The target, stromal cell-derived factor 2-like protein from Dictyostelium discoideum: NESQYEDHPITKVTYGSMVKLAHVPTNFRLHSHKVSYGSSGGGSGQQSVTGFPENDDTNSLWVIKGPHGNRVLQGTVVKNGDIIRLVHSNTKKNLHSHLAVSPLTKQNEVSCFGENGEGDTGDNWIVETESGKEWMRGQVVRFKHADTKTYLQAIESAKYQNPIPGQIEISGGKSKNEDTKWRTEEGIYFDEK

The starting design, a 92-residue minibinder: LPSLPVSPRTFIIPKNGTLIAFNEETYVALEIRIKPEKVEKVRRKAKRLLEEPLAMEEASNEELRELIQRMIDLALENADIPKVRLRKYKKQ

Co-folded model of the target and the binder:
């Protein structure tokens, strides 16, 4: 196990790091943009979050911060069980979930939320590492929504059509399974203080 | 100093003094050994660079590349020059 760390760059994921998050089964990346969900039909009208198929996309960058209302010192290692926000780098809004209905699979909608970056407890995600320890670059991680207890997920068959063909729906799902597995990819990582 | 043929998109700022600018397509890294007495200064300046507001809402790949280039420049200014190298990693 020690030799794995010498074959490619490994580091711990820390508060303040800016990273892409790949969906393990599909290699699509968590992505957001200034396109909002519809406000009718159960949607929130909030900024949409999708899975994006290409890796060269800065709309897939997320900054790791402490939970709503709490600041955590940059460089602090993120551990299993920590509550965090994932802040969309380009729009400064927080990854968010609630009881609004997702467009394709009719599960919990996942959006970006927060006027001027200010949000609420719906921005809080519990980090679950498979090791039960520190969150490591490239290792499997899950994000359980603190308020709804659903997992950040993507389902490959839930693909959008025009105007965003090829992107997939991101939702909060009740079941912990393969579609709830994520890993960090490209970004700027601070190793622990 | 070696040059990278494709801009890296991963930069690791370690506490132990070897910064890694890594290219995810080629698995080649530029490794920059920071002089031991400069490591804390480099980490502090790098953290401040990440705290700066992104200038453009539409900033895309270029903004990440520019930020990583600034990090590389910071690292090289404080490097132990004989210990700057390219390293090829293996996929896992």
């Amino acid at each position: 196990n020690e030799s794995q760390y010498e074959d490619h760059p490994i580091t711990k994921v820390t508060y303040g790091s800016m990273v892409k998050l790949a969906h393990v089964p599909t290699n699509f990346r968590l992505h957001s943009h200034k396109v909002s969900y519809g406000s009718s039909g159960g949607g929130s009208g909030q900024q949409s979050v999708t899975g994006f198929p290409e890796n060269d996309d800065t709309n897939s960058l997320w900054v790791i911060k402490g939970p709503h209302g709490n600041r955590v010192l940059q460089g602090t290692v993120v551990k299993n069980g920590d509550i965090i926000r994932l802040v969309h780098s380009n729009t400064k809004k927080n990854l968010h979930s609630h009881l609004a209905v997702s467009p394709l699979t009719k599960q919990n909608e996942v959006s970006c939320f927060g006027e001027n970056g200010e949000g609420d407890t719906g921005d809080n995600w519990i980090v679950e590492t498979e090791s039960g320890k520190e969150w490591m670059r490239g290792q499997v991680v899950r994000f359980k929504h603190a308020d709804t207890k659903t997992y950040l997920q993507a389902i490959e068959s839930a693909k959008y059509q025009n105007p965003i063909p090829g992107q997939i729906e991101i939702s909060g799902g009740k079941s912990k399974n393969e579609d709830t597995k994520w890993r960090t990819e490209e970004g700027i990582y601070f190793d622990e203080k | 100093l070696p040059s990278l043929p494709v801009s890296p998109r991963t930069f690791i700022i370690p506490k132990n003094g070897t910064l890694i600018a890594f290219n995810e397509e080629t698995y080649v890294a530029l490794e920059i050994r920071i002089k031991p007495e400069k490591v804390e200064k480099v980490r502090r300046k790098a953290k401040r660079l990440l705290e700066e507001p992104l200038a453009m809402e539409e900033a895309s790949n270029e903004e990440l590349r520019e930020l990583i280039q600034r990090m590389i420049d910071l690292a090289l200014e404080n490097a132990d020059i004989p210990k700057v190298r390219l390293r090829k990693y293996k996929k896992q």

The site centres on the target strand from Glu185 to Tyr189, which pairs with the binder's first strand through backbone hydrogen bonds. The binder's helices cover target Ile188 and Phe190, while its second strand and tail meet the target loop around Pro9.

Every gain, loss or tie below, like every structure, is computed rather than measured. Each mutant is built on the running best, initially the starting design, and compared with it.

## Y89F

Q: Binder Tyr89 rests against target Asp7, His8 and Pro9. Is there any binding penalty from Y89F?

A: Yes, a penalty is predicted, and no reliable pose emerges. Only the hydroxyl is removed, suggesting that this largely polar loop favors a polar tip on the ring.

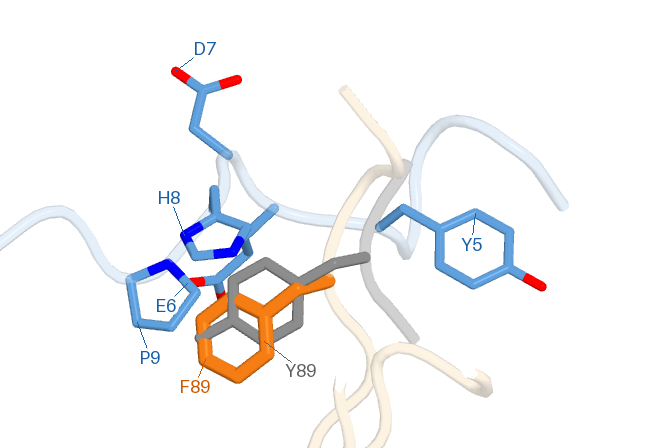
Y89F near target Asp7, His8 and Pro9, with the old side chain gray, the new one orange and target residues blue. Only one of the repeated predictions is pictured each time, with dashes for its possible hydrogen bonds; the description keeps to bonds found in a majority of the models.

## R9L

Q: Binder Arg9 forms a salt bridge with target Glu186 and a backbone hydrogen bond with Gly187. Is it true that R9L would leave binding unaffected?

A: No, predicted binding drops sharply, and the binder's placement becomes uncertain. Leucine probably suits this acidic patch poorly, offering neither charge nor side-chain hydrogen bonds.

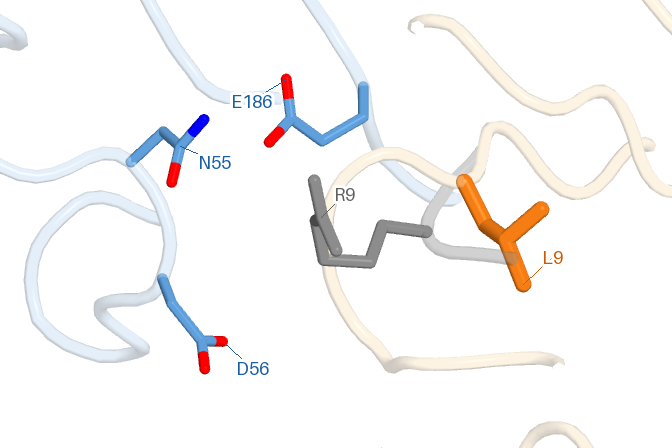
R9L with target Asn55, Asp56 and Glu186.

## N61Y

Q: Binder Asn61 touches target Asp56 and hydrogen-bonds to the Asp57 backbone. Does N61Y reduce affinity?

A: No, predicted affinity stays about level. Tyrosine still touches target Asp56 and now bonds to Glu186, plausibly trading one polar contact for another.

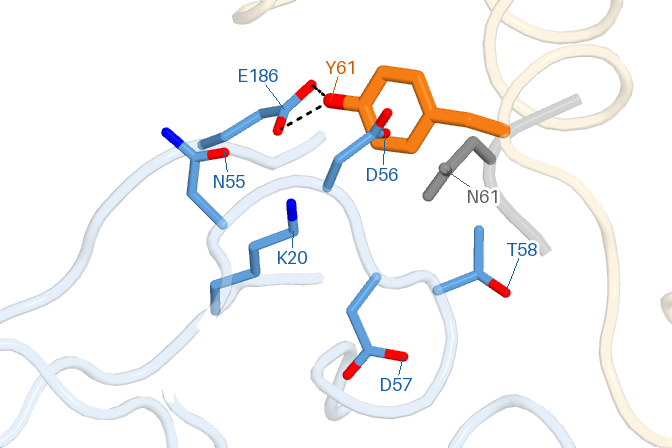
N61Y with target Asp56, Asp57 and Glu186.

## E57D

Q: Binder Glu57, in a loop, only grazes target Lys34 and Asn90. Would the E57D mutant outcompete the running best?

A: No, it is predicted to lose badly, with no dependable pose. Aspartate keeps the charge on a shorter side chain, but such faint contacts do not explain so large a loss.

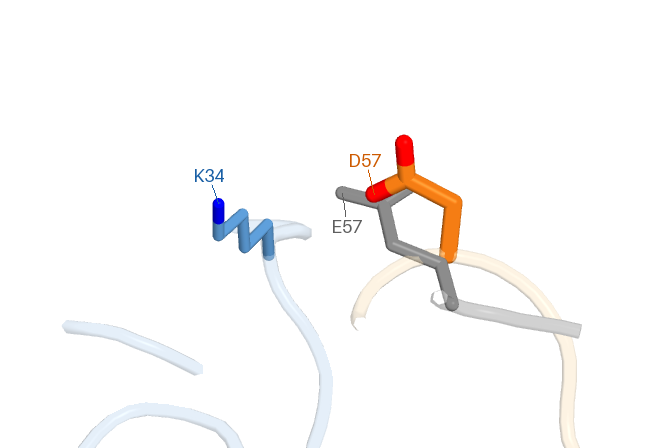
E57D near target Lys34, with the old binder laid onto the new pose.

## F11T/E63D

Q: Binder Phe11 pairs through its backbone with target Gly187 and Tyr189; binder Glu63, in the second helix, has no lasting contact. Any binding penalty from F11T/E63D?

A: None is predicted, and no bonus either. The pose shifts: Thr11 lies against target Glu186 and Tyr189 and bonds to the Gly187 backbone, while binder Asp63 stays unengaged. New contacts may offset those lost.

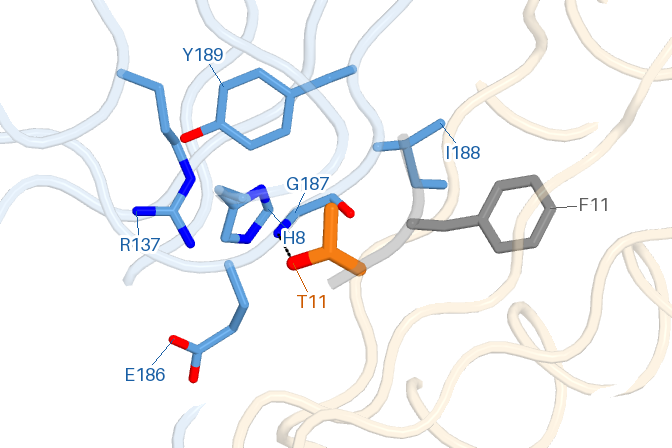
F11T with target Glu186, Gly187 and Tyr189.

## P5E/K47V

Q: Binder Pro5, in a loop, has no regular partner, while Lys47, in the first helix, leans on target Gln74 and Phe190. Would P5E/K47V leave binding unaffected?

A: No, binding is expected to drop, and the pose is uncertain. Valine may lack lysine's reach, but either change could be responsible.

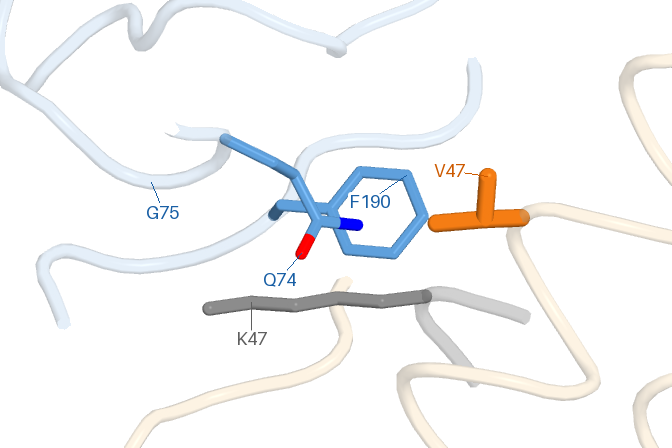
K47V with target Gln74, Gly75 and Phe190.

## Y89L

Q: Binder Tyr89 lies along target Asp7, His8 and Pro9. Does Y89L reduce affinity?

A: Yes, predicted affinity falls steeply, leaving no trustworthy pose. Given phenylalanine's milder loss, both ring and hydroxyl probably contribute; aromatic rings often stack well against proline.

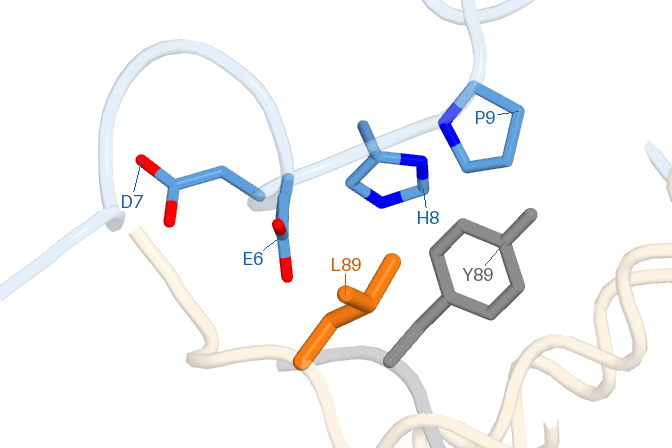
Y89L with target Asp7, His8 and Pro9.

## R43N

Q: Binder Arg43, in the first helix, hydrogen-bonds to the backbone of target Asp191 and Glu192. Would R43N outcompete the running best?

A: Plausibly not; they are modelled as evenly matched. Asparagine makes no lasting contact, but the pose shifts and binder Ile12 meets target Ile10 and Asp191, perhaps compensating.

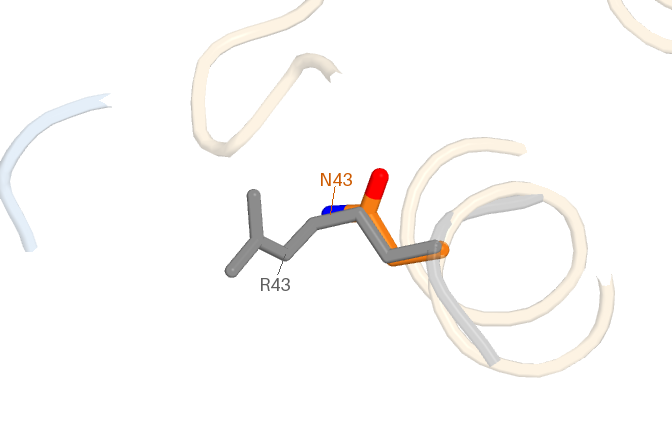
R43N, with the old binder laid onto the new pose and no target residue close enough to draw.

## I68H

Q: Binder Ile68, in the second helix, sits against target Ile188. Any binding penalty from I68H?

A: None; a large bonus is predicted, making this the running best. Histidine merely brushes target Glu186, but binder Ile13 now reaches target Ile188, and binder Thr10 and Glu24 bond to the target backbone. The gain may come from this resettling.

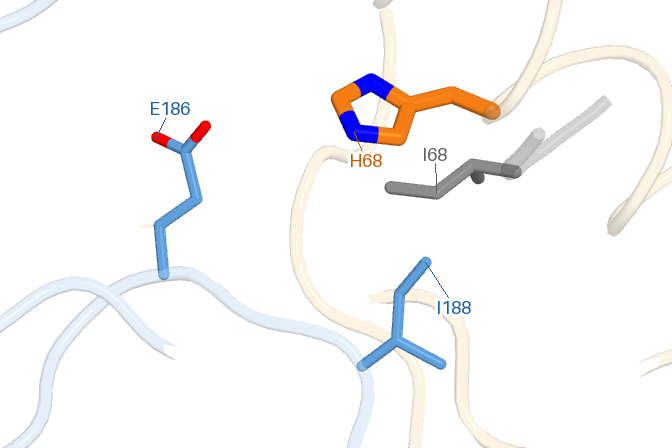
I68H with target Glu186 and Ile188.

## F11T/P53Y

Q: Binder Phe11 pairs with target Gly187 and Tyr189 and now touches Ile188; binder Pro53, in the first helix, has no stable contact. Is it true that F11T/P53Y would leave binding unaffected?

A: No, predicted binding rises, and both changes are carried forward. Thr11 keeps the backbone pairing, and Tyr53 reaches target Met18. Covering that methionine with a ring may help, though neither change is tested alone.

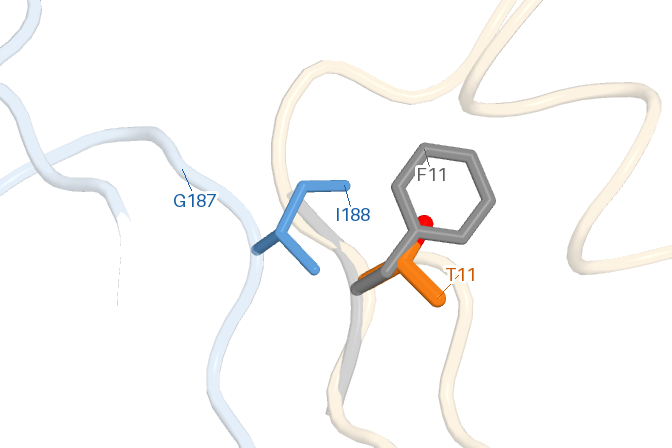
F11T with target Gly187 and Ile188.

## E58N

Q: Binder Glu58, in a loop, skims target Lys34, Asn59, Asn90 and Thr91. Does E58N reduce affinity?

A: No, computed affinity is much the same. Asparagine only grazes target Asn90, and the lost charge seems to matter little.

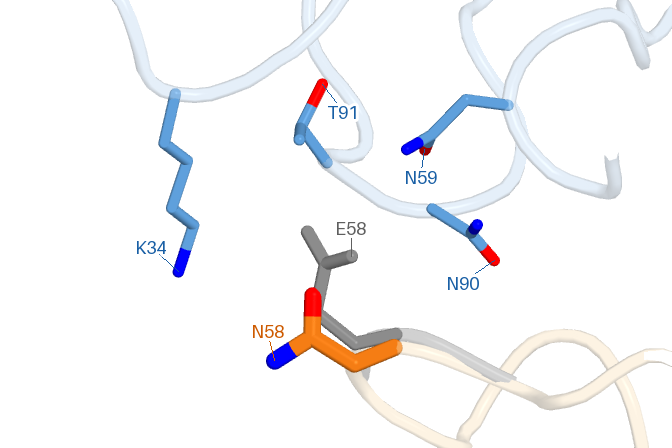
E58N with target Lys34, Asn59, Asn90 and Thr91.

## K15Q

Q: Binder Lys15, ending the first strand, lies against target Glu192 and Lys193. Would K15Q outcompete the running best?

A: Plausibly not; a tie is predicted. Glutamine keeps the same neighbours, suggesting that a long polar side chain suffices without a charge.

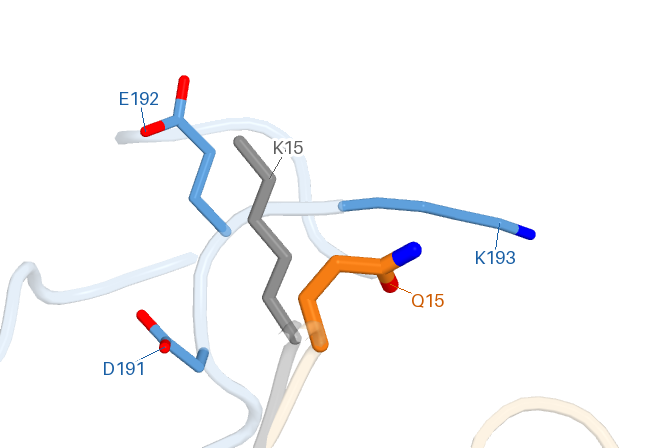
K15Q with target Asp191, Glu192 and Lys193.

## E24Y

Q: Binder Glu24, in a loop, forms a salt bridge with target Arg137 but sits against the like-charged Glu186. Any binding penalty from E24Y?

A: None is expected, nor any bonus. Tyrosine contacts target His8, Arg137 and Glu185 and hydrogen-bonds to Arg137. These contacts and reduced repulsion may balance the lost bridge.

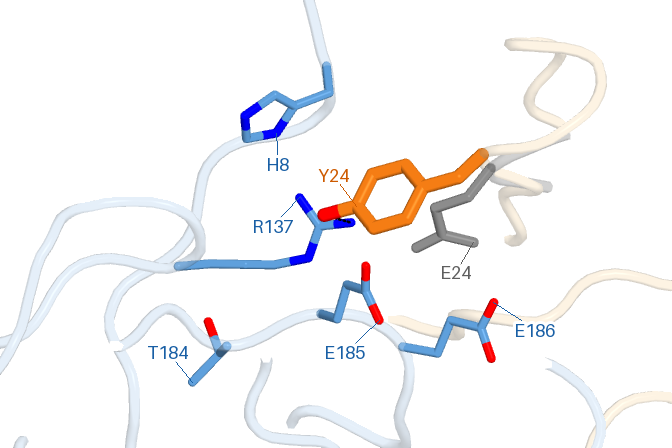
E24Y with target His8, Arg137, Glu185 and Glu186.

## P14F

Q: Binder Pro14, in the first strand, hardly reaches target Asp191. Would P14F leave binding unaffected?

A: No, predicted binding rises slightly, and the change joins the running best. Phe14 rests on target Phe190 and pairs through its backbone with Tyr189 and Asp191, the role binder Ile13 holds in the starting design. Unlike proline, phenylalanine has a backbone NH to donate, which probably supports this shifted pairing.

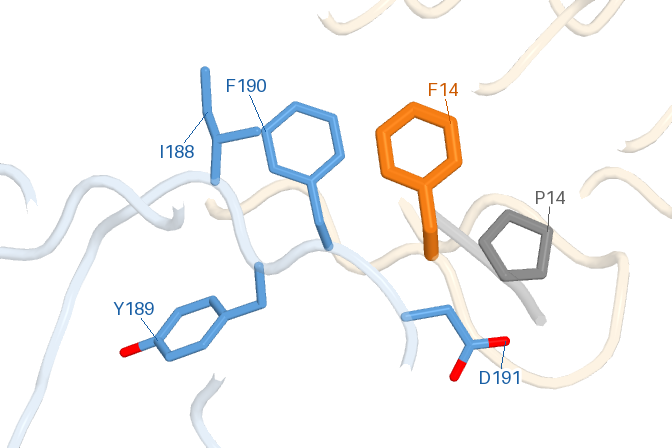
P14F with target Tyr189, Phe190 and Asp191.

## A59S

Q: Binder Ala59, in a loop, hydrogen-bonds through its backbone to target Thr58 and Asn90. Does A59S reduce affinity?

A: No, modelled affinity holds steady. Serine keeps those bonds and adds its own to target Asn90, which may simply replace a bond to water.

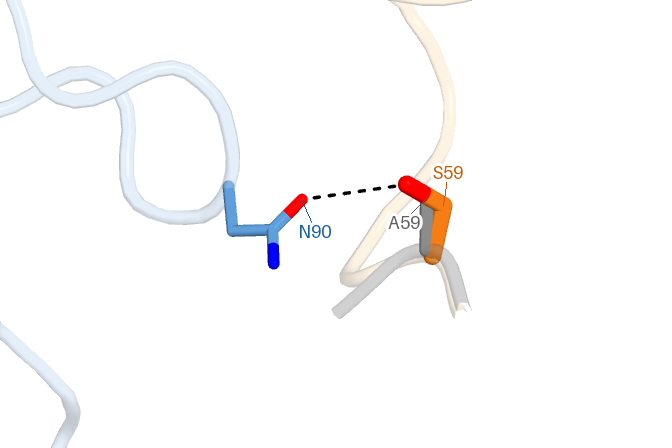
A59S with target Asn90.

## H68R

Q: In the running best, binder His68 rests on target Ile188. Would the H68R mutant outcompete it?

A: Plausibly not; predictions put them level. Arginine has no persistent contact, so the earlier gain here may owe more to removing isoleucine than to adding histidine.

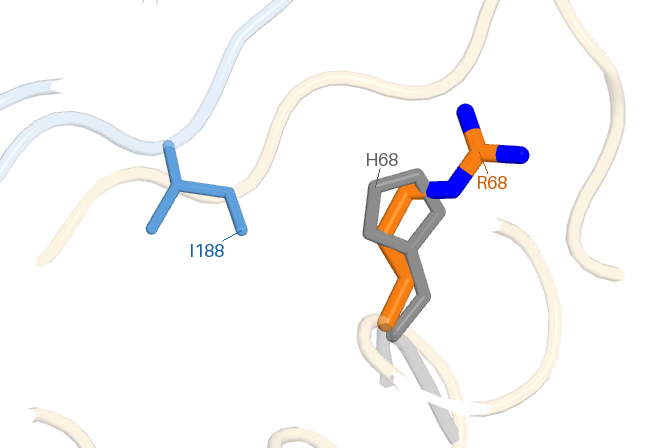
H68R with target Ile188.

## R43E

Q: Binder Arg43 bonds to the backbone of target Asp191 and lies against the like-charged Lys193. Any binding penalty from R43E?

A: None is computed, and no bonus either. Glutamate forms a salt bridge with target Lys193 but approaches Asp191, so attraction and repulsion plausibly cancel.

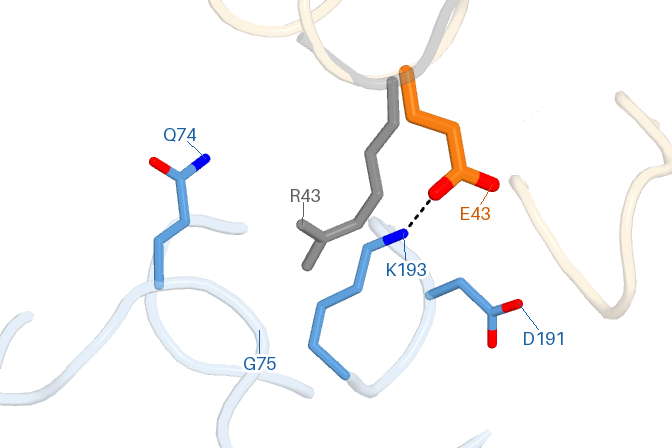
R43E with target Asp191 and Lys193.

## R9Q/T11G

Q: Binder Arg9 touches target Asn55 and forms a salt bridge with Glu186, close to Arg29. Binder Thr11 bonds to target Gly187 and touches Tyr189. Is it true that R9Q/T11G would leave binding unaffected?

A: No, predicted binding drops. Gln9 hydrogen-bonds to target Asn55 and still touches Glu186, while binder Gly11 only skims the target strand. The lost salt bridge, glycine's flexibility or both may be responsible.

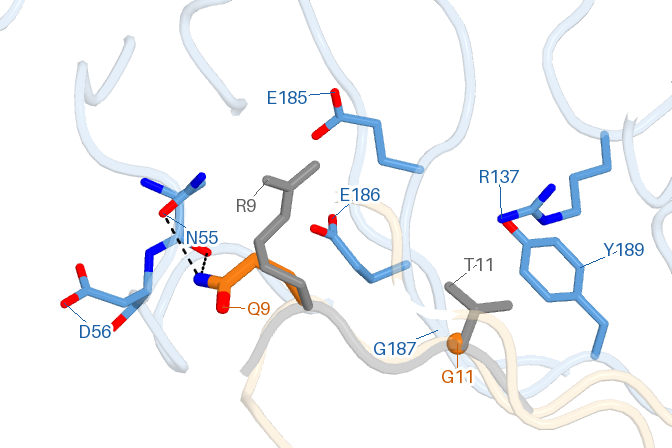
R9Q/T11G with target Asn55, Glu186, Gly187 and Tyr189.

## The overall best

The best design carries F11T/P14F/P53Y/I68H and is predicted to bind far better than the start.

Its sequence: LPSLPVSPRTTIIFKNGTLIAFNEETYVALEIRIKPEKVEKVRRKAKRLLEEYLAMEEASNEELRELHQRMIDLALENADIPKVRLRKYKKQ

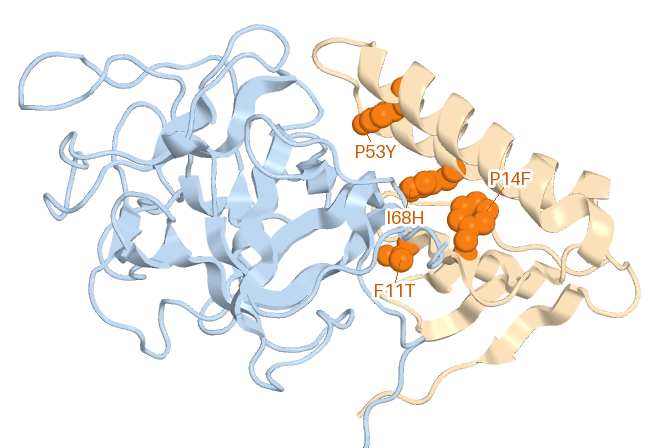
The whole final complex, target pale blue and binder pale orange, with side chains that differ from the start as orange spheres.

## What this target wants

The predictions favor a binder strand whose Ile12 and Phe14 pair with the backbone of target Gly187, Tyr189 and Asp191. Hydrophobic side chains surround this pairing: binder Phe14 and Leu50 cover target Phe190, and binder Leu67 and Met71 cover target Ile188. At binder position 68, histidine is strongly favored over isoleucine, and arginine does about as well as histidine. Binder Thr11 and Tyr53 are favored as a pair, with the ring on target Met18.

At the edges, the predictions favor keeping binder Arg9 beside target Glu186, binder Tyr89 on the target's Pro9 loop, and glutamate at binder position 57. Binder positions 15, 24, 43, 58, 59 and 61 tolerate the changes tried without a predicted gain. The changes to avoid, on these predictions, are R9L, E57D and Y89L above all, followed by Y89F and the combinations P5E/K47V and R9Q/T11G.